# Tuning a minibinder against peptidoglycan-recognition protein

An arginine on a loop of peptidoglycan-recognition protein stood out at this site: in the starting model, a 63-residue minibinder met it with a tyrosine and with acidic side chains. All structures here were computed, and every verdict on binding came from a predicted interface score rather than a measurement.

Target sequence: MFRLVLLLAAWPHLAHSACPTVISRSEWGARAPKSSQPLAQKPAPFVVVHHSDGSNCLSLQACKSRVKGIQNYHIDHNGWQDIGYNFLIGGDGNVYEGRGWGIWGAHVPRYNSKSIGICVIGNFQSTAPTQTQLDALKQLISCAQEGNYVQSDYRLIGHRQGSRTSCPGNQLFNEIGGWTHFDATARP

Starting binder: EPPVTDEEKAQYLAKFEQFMENYASSVGLAGAGDLTREEIRDLVNDFIAQNGPRAAFLRRVYQ

Co-folded model of the target and the binder:
Amino acid sequence: MFRLVLLLAAWPHLAHSACPTVISRSEWGARAPKSSQPLAQKPAPFVVVHHSDGSNCLSLQACKSRVKGIQNYHIDHNGWQDIGYNFLIGGDGNVYEGRGWGIWGAHVPRYNSKSIGICVIGNFQSTAPTQTQLDALKQLISCAQEGNYVQSDYRLIGHRQGSRTSCPGNQLFNEIGGWTHFDATARP
Amino acid sequence: EPPVTDEEKAQYLAKFEQFMENYASSVGLAGAGDLTREEIRDLVNDFIAQNGPRAAFLRRVYQ
Repeated sequence: MFRLVLLLAAWPHLAHSACPTVISRSEWGARAPKSSQPLAQKPAPFVVVHHSDGSNCLSLQACKSRVKGIQNYHIDHNGWQDIGYNFLIGGDGNVYEGRGWGIWGAHVPRYNSKSIGICVIGNFQSTAPTQTQLDALKQLISCAQEGNYVQSDYRLIGHRQGSRTSCPGNQLFNEIGGWTHFDATARP
Repeated sequence: EPPVTDEEKAQYLAKFEQFMENYASSVGLAGAGDLTREEIRDLVNDFIAQNGPRAAFLRRVYQ
């Protein structure tokens, strides 16, 4: 019996996900979802990046309020069951829990059932996200892959690849267009 | 939970028809008449997820 020499070799290779700290639904004051439904495909084959198209938020308190406002709009105006995104990223560099992992979203028809939707708060048509936001986005996606929330060969896309929209804004779209898993050919 | 009424069904059907037209427009199609059966099925399931289980009768309508 090999005293787990394999365990020693496995220990150095055991990746621990450096998942970002997530500001929980309870911390930002989320309303309970009216209902939820698991993703039709788990692990998800897609990551879809969005921007909020509004002004950025630059402090924990401002970003909590922004996420709450987005949830209220999605529930009360759109009639949706909850905030549409799985996660959001504030200009404060924090990750905010939306629907969370493994939950059917409301952000791009026909992708909602098979993707993790991530919203970077801000308008990135003419302004790039901060490096802190980009680092948080990369860290969250790496966490998703390491934790098997998305497929190892997941396809990274922007919202505009599934709908006629400028989302996630030209600057954020150009940024993710250089990332390893970006799929320029994705269609609905 | 009470059965979905005929009035409720008509409201969901109209809302779903608009949802299909909005999708068709969002992907550059002339209208919902250009949607494939696979697209309609996916849209039914998306609509039910967004609107809740009382819309589930739509699976039978668009099967």

That arginine was target Arg110. Each swap was made in the current lead, meaning the best binder so far.

## The middle of helix 2

The first design carried Asp46Ile. Binder Asp46 had hydrogen-bonded to target Trp104, Asn112 and the Arg110 backbone. The design scored far below the start, and the model could not place it with confidence. Isoleucine's side chain cannot form hydrogen bonds, which probably left those polar groups without a partner.

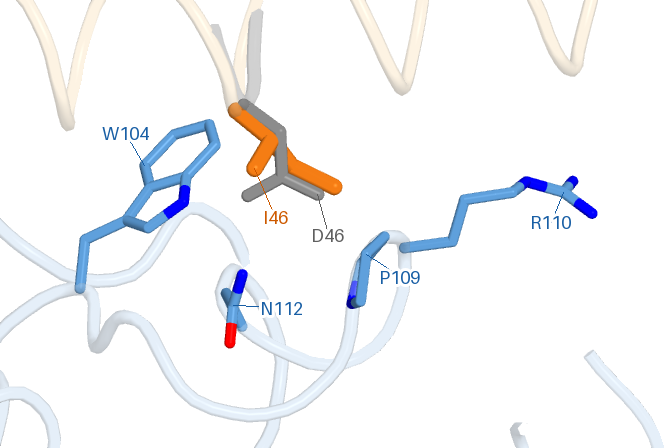
Asp46Ile laid onto the starting pose, with the old side chain gray, the new one orange, and target Trp104, Arg110 and Asn112 blue. Each close-up shows one of several predicted models, with close polar atoms joined by dashes; the text goes by what most predictions agree on, which may be fewer bonds.

## Helix 1 and the loops it faced

Val27Met replaced a binder valine that rested against target Pro188. The modelled interaction got much weaker, with no reliable docking. A short, branched side chain may have fitted there better than long, flexible methionine.

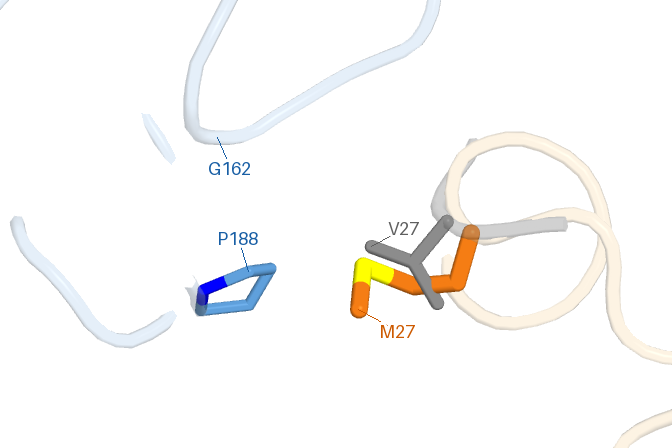
Val27Met laid onto the starting pose, beside target Gly162 and Pro188.

Ser26Asp changed a binder serine whose backbone hydrogen-bonded to that of target Arg164. This design was superior by the score and became the current lead. Asp26 kept that bond, packed against target Ser163, and added hydrogen bonds to Ser163 and the Arg164 backbone. Farther away, the backbones of binder Gln50 and Asn51 gained bonds to target Gln81. A carboxylate is a good hydrogen-bond acceptor, which plausibly suited the polar loop around Ser163.

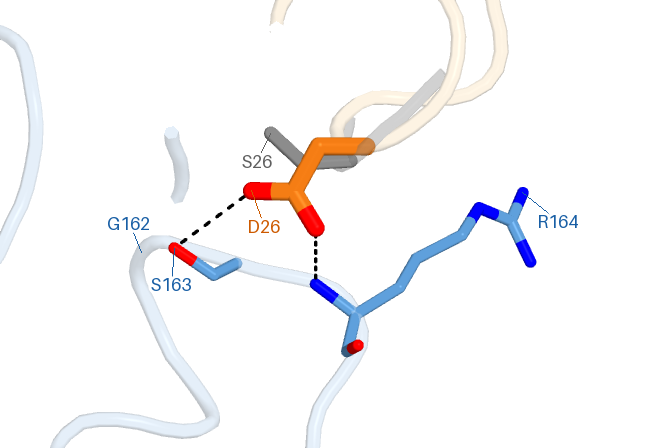
Ser26Asp with target Gly162, Ser163 and Arg164.

Next door, Ser25Trp enlarged a binder residue that only grazed target Arg164. The design scored about level with the current lead, so the swap was not kept. Trp25 lay against Arg164 and hydrogen-bonded to it through its own backbone, but the added contact brought no clear predicted gain.

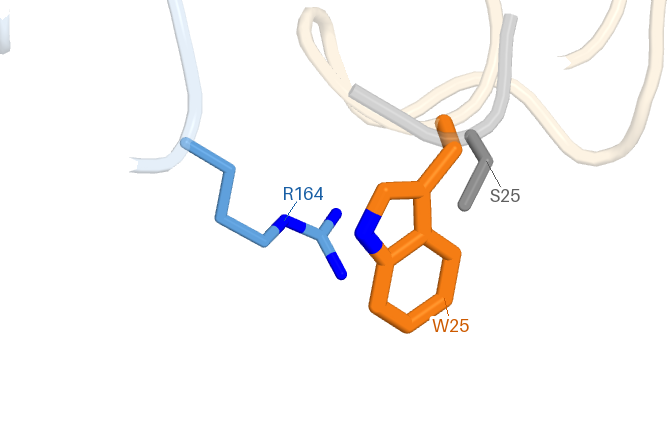
Ser25Trp beside target Arg164.

Phe19Ile removed a binder ring that made only glancing contact with target Pro109. The swap was predicted to impair binding severely. Ile19 had no consistent target partner. Binder Gln50 gained a bond to the target Gly105 backbone, but target Arg110 lost its packing with binder Glu39 and its backbone bond to Asp46. The ring may therefore have supported the binder's helices from within.

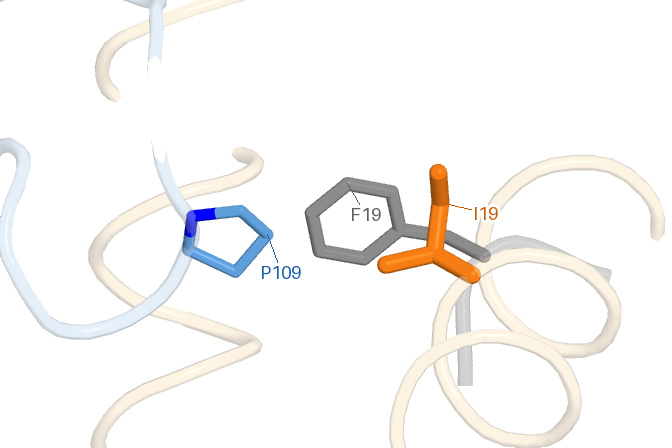
Phe19Ile near target Pro109.

## Helix 2 and the loop beyond it

Asp46Leu returned to the binder aspartate that linked target Trp104, Asn112 and the Arg110 backbone. This design was far less likely to bind, by the model, and its placement was uncertain. Leucine favors helices more than isoleucine does, so lost polar bonding seemed the likelier explanation for both.

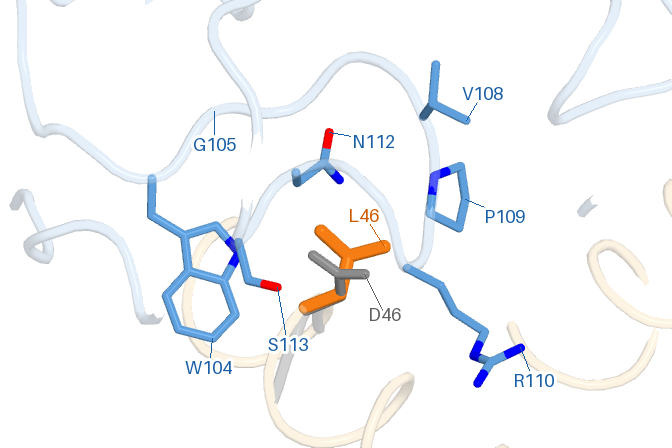
Asp46Leu laid onto the current lead's pose, among target Trp104, Arg110 and Asn112.

Glu39Lys reversed the charge of a binder residue that lay against target Arg110 and formed a salt bridge with it. The design scored far below the current lead. No dependable complex emerged, presumably because attraction to the arginine had become repulsion.

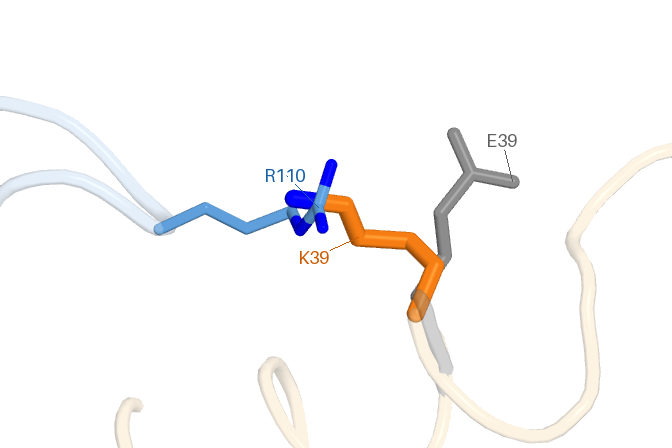
Glu39Lys laid onto the current lead's pose, beside target Arg110.

Asn51Phe altered a binder residue that reached target Gln81 through a backbone hydrogen bond. The modelled interaction got stronger, and the swap joined Asp26 in the current lead. Phe51 retained the bond while settling against target Gly79 and Trp80. Glycine leaves its backbone accessible and tryptophan offers a broad nonpolar face, so the pair probably made a good seat for a ring.

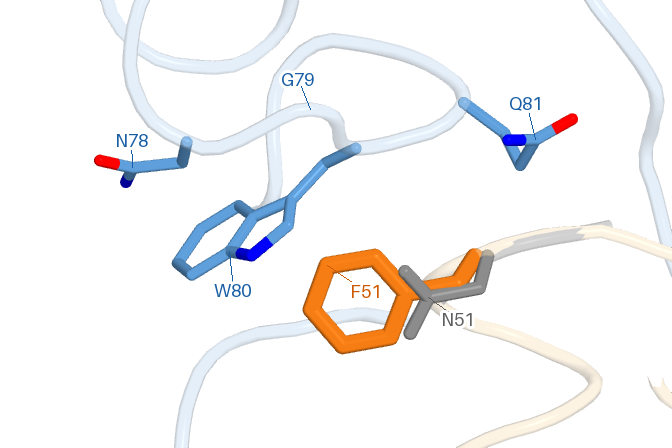
Asn51Phe with target Asn78, Gly79, Trp80 and Gln81.

Glu39Lys was then tried with Phe51 present, again replacing a salt-bridge partner of target Arg110. It was far inferior by the score and again lacked a convincing pose. The new aromatic contact apparently could not offset the charge reversal.

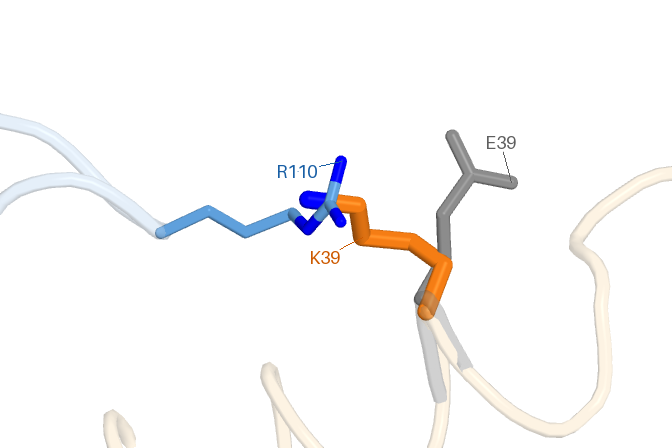
Glu39Lys laid onto the pose of the Phe51 design, next to target Arg110.

Gly52Pro changed a binder loop glycine that brushed target Ser35 and Gln81. The design scored below the current lead. Pro52 still skimmed Gln81, but binder Gln50 and Phe51 lost their backbone bonds to it, and Phe51 left target Gly79. Proline's restricted backbone may have shifted the end of the helix.

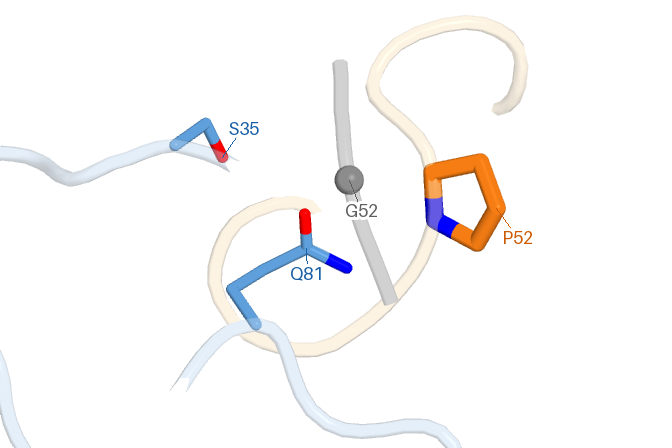
Gly52Pro near target Ser35 and Gln81.

Asp46Phe put a ring where the binder aspartate had bonded to target Trp104, Asn112 and the Arg110 backbone. The modelled interaction became far weaker, and no trustworthy arrangement was found. Like the aliphatic replacements, phenylalanine offered no side-chain hydrogen bonds, and its bulk may have added crowding.

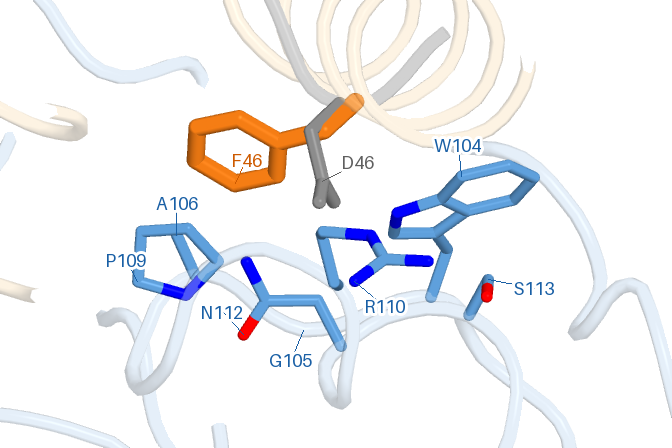
Asp46Phe laid onto the current lead's pose, among target Trp104, Arg110 and Asn112.

One helical turn along, Ala49Val enlarged a binder alanine that touched target Trp104. It was predicted to improve binding and was carried forward with Asp26 and Phe51. Val49 stayed on Trp104 and also reached target Gln37, suggesting that its extra methyl groups filled spare room.

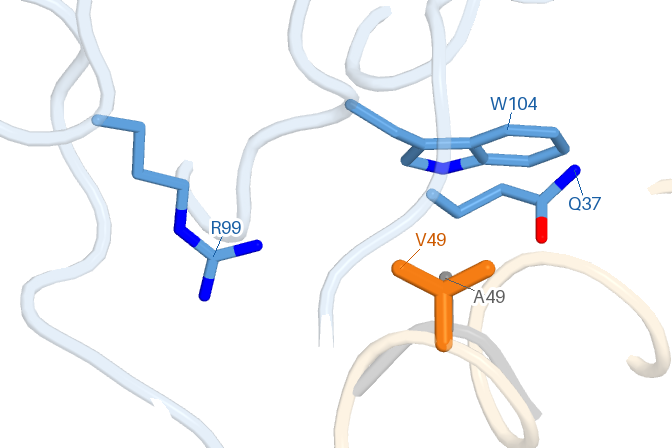
Ala49Val with target Gln37, Arg99 and Trp104.

Asp42Tyr replaced the binder's other salt-bridge partner for target Arg110. The design was far inferior by the score. Tyr42 did contact target Trp104, Pro109, Arg110 and Ser113, hydrogen-bonding to Ser113 and the Pro109 backbone. However, the salt bridge was gone, and Arg110 also lost its packing with binder Glu39 and its backbone bond to Asp46. The acidic network evidently mattered more to the model than the added surface.

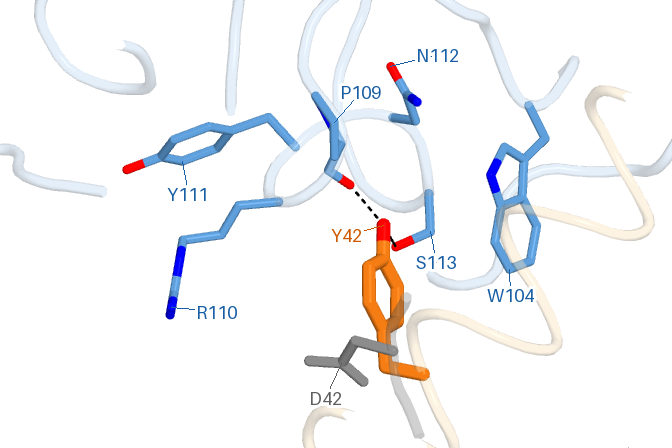
Asp42Tyr among target Trp104, Pro109, Arg110 and Ser113.

Leu43Pro changed a binder leucine with only marginal contact to target Pro109 and Arg110. By the model, this design was much less likely to bind. Pro43 made no lasting target contact, binder Glu39 let go of Arg110, and binder Asp26 lost its backbone pairing with target Arg164. Proline lacks the amide hydrogen a helix needs, so it probably distorted helix 2.

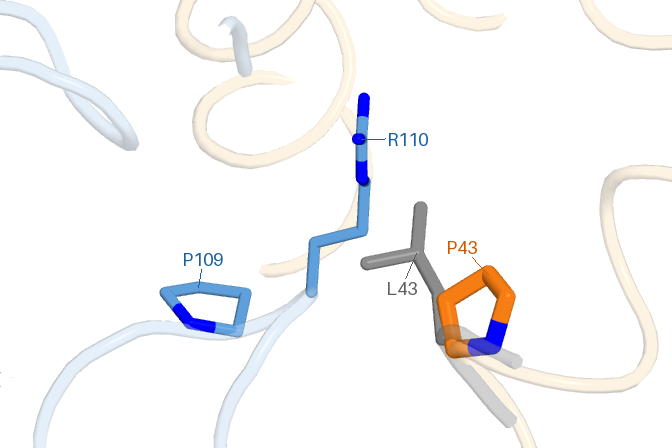
Leu43Pro near target Pro109 and Arg110.

Gly52Tyr placed a large side chain on the binder glycine that lightly touched target Ser35 and Gln81. The modelled interaction got weaker. Tyr52 found no stable partner. Binder Leu43 and Pro53 gained packing on target Arg110 and Gln81 respectively, but Phe51 again left target Gly79. Both swaps at position 52 shared that loss, hinting that glycine's backbone freedom helped seat the ring.

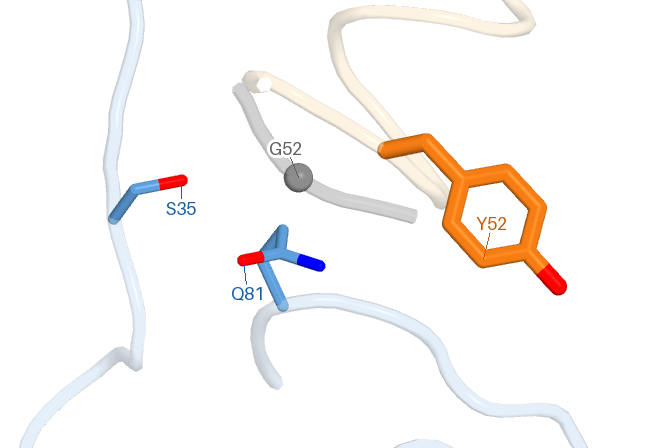
Gly52Tyr near target Ser35 and Gln81.

## The interface as a whole

The best design combined Ser26Asp, Ala49Val and Asn51Phe. It scored far above the start, with a confidently predicted interface.

Final binder: EPPVTDEEKAQYLAKFEQFMENYASDVGLAGAGDLTREEIRDLVNDFIVQFGPRAAFLRRVYQ

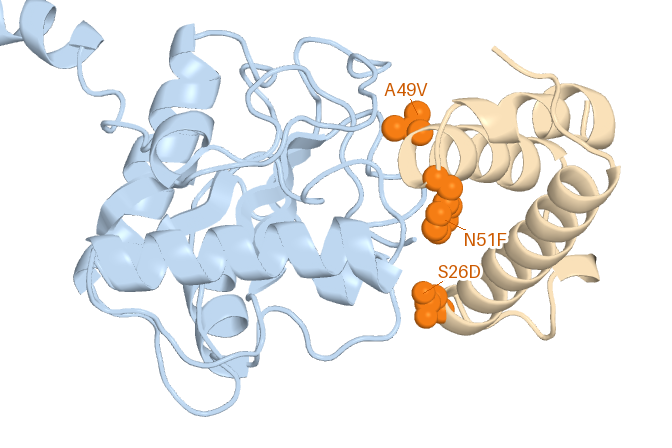
The final complex, with the target pale blue, the binder pale orange, and the side chains changed by Ser26Asp, Ala49Val and Asn51Phe as orange spheres.

The predictions favored acids at binder positions 39 and 42, paired with target Arg110, and an aspartate at 46 bonding to target Trp104, Asn112 and the Arg110 backbone. Around that polar center they preferred well-fitted nonpolar side chains: Val49 on target Gln37 and Trp104, Phe51 on target Gly79 and Trp80, and Val27 on target Pro188. Aspartate was preferred at 26, beside target Ser163 and Arg164, although its added hydrogen bonds were absent from the final model. Binder Tyr23, Asn45 and Gln50 also made contacts but were never varied.

The predictions argued against hydrophobic residues at 46, positive charge at 39, tyrosine at 42, methionine at 27 and proline at 43. They also favored keeping binder Phe19 and Gly52, which hardly met the target but probably positioned the residues that did.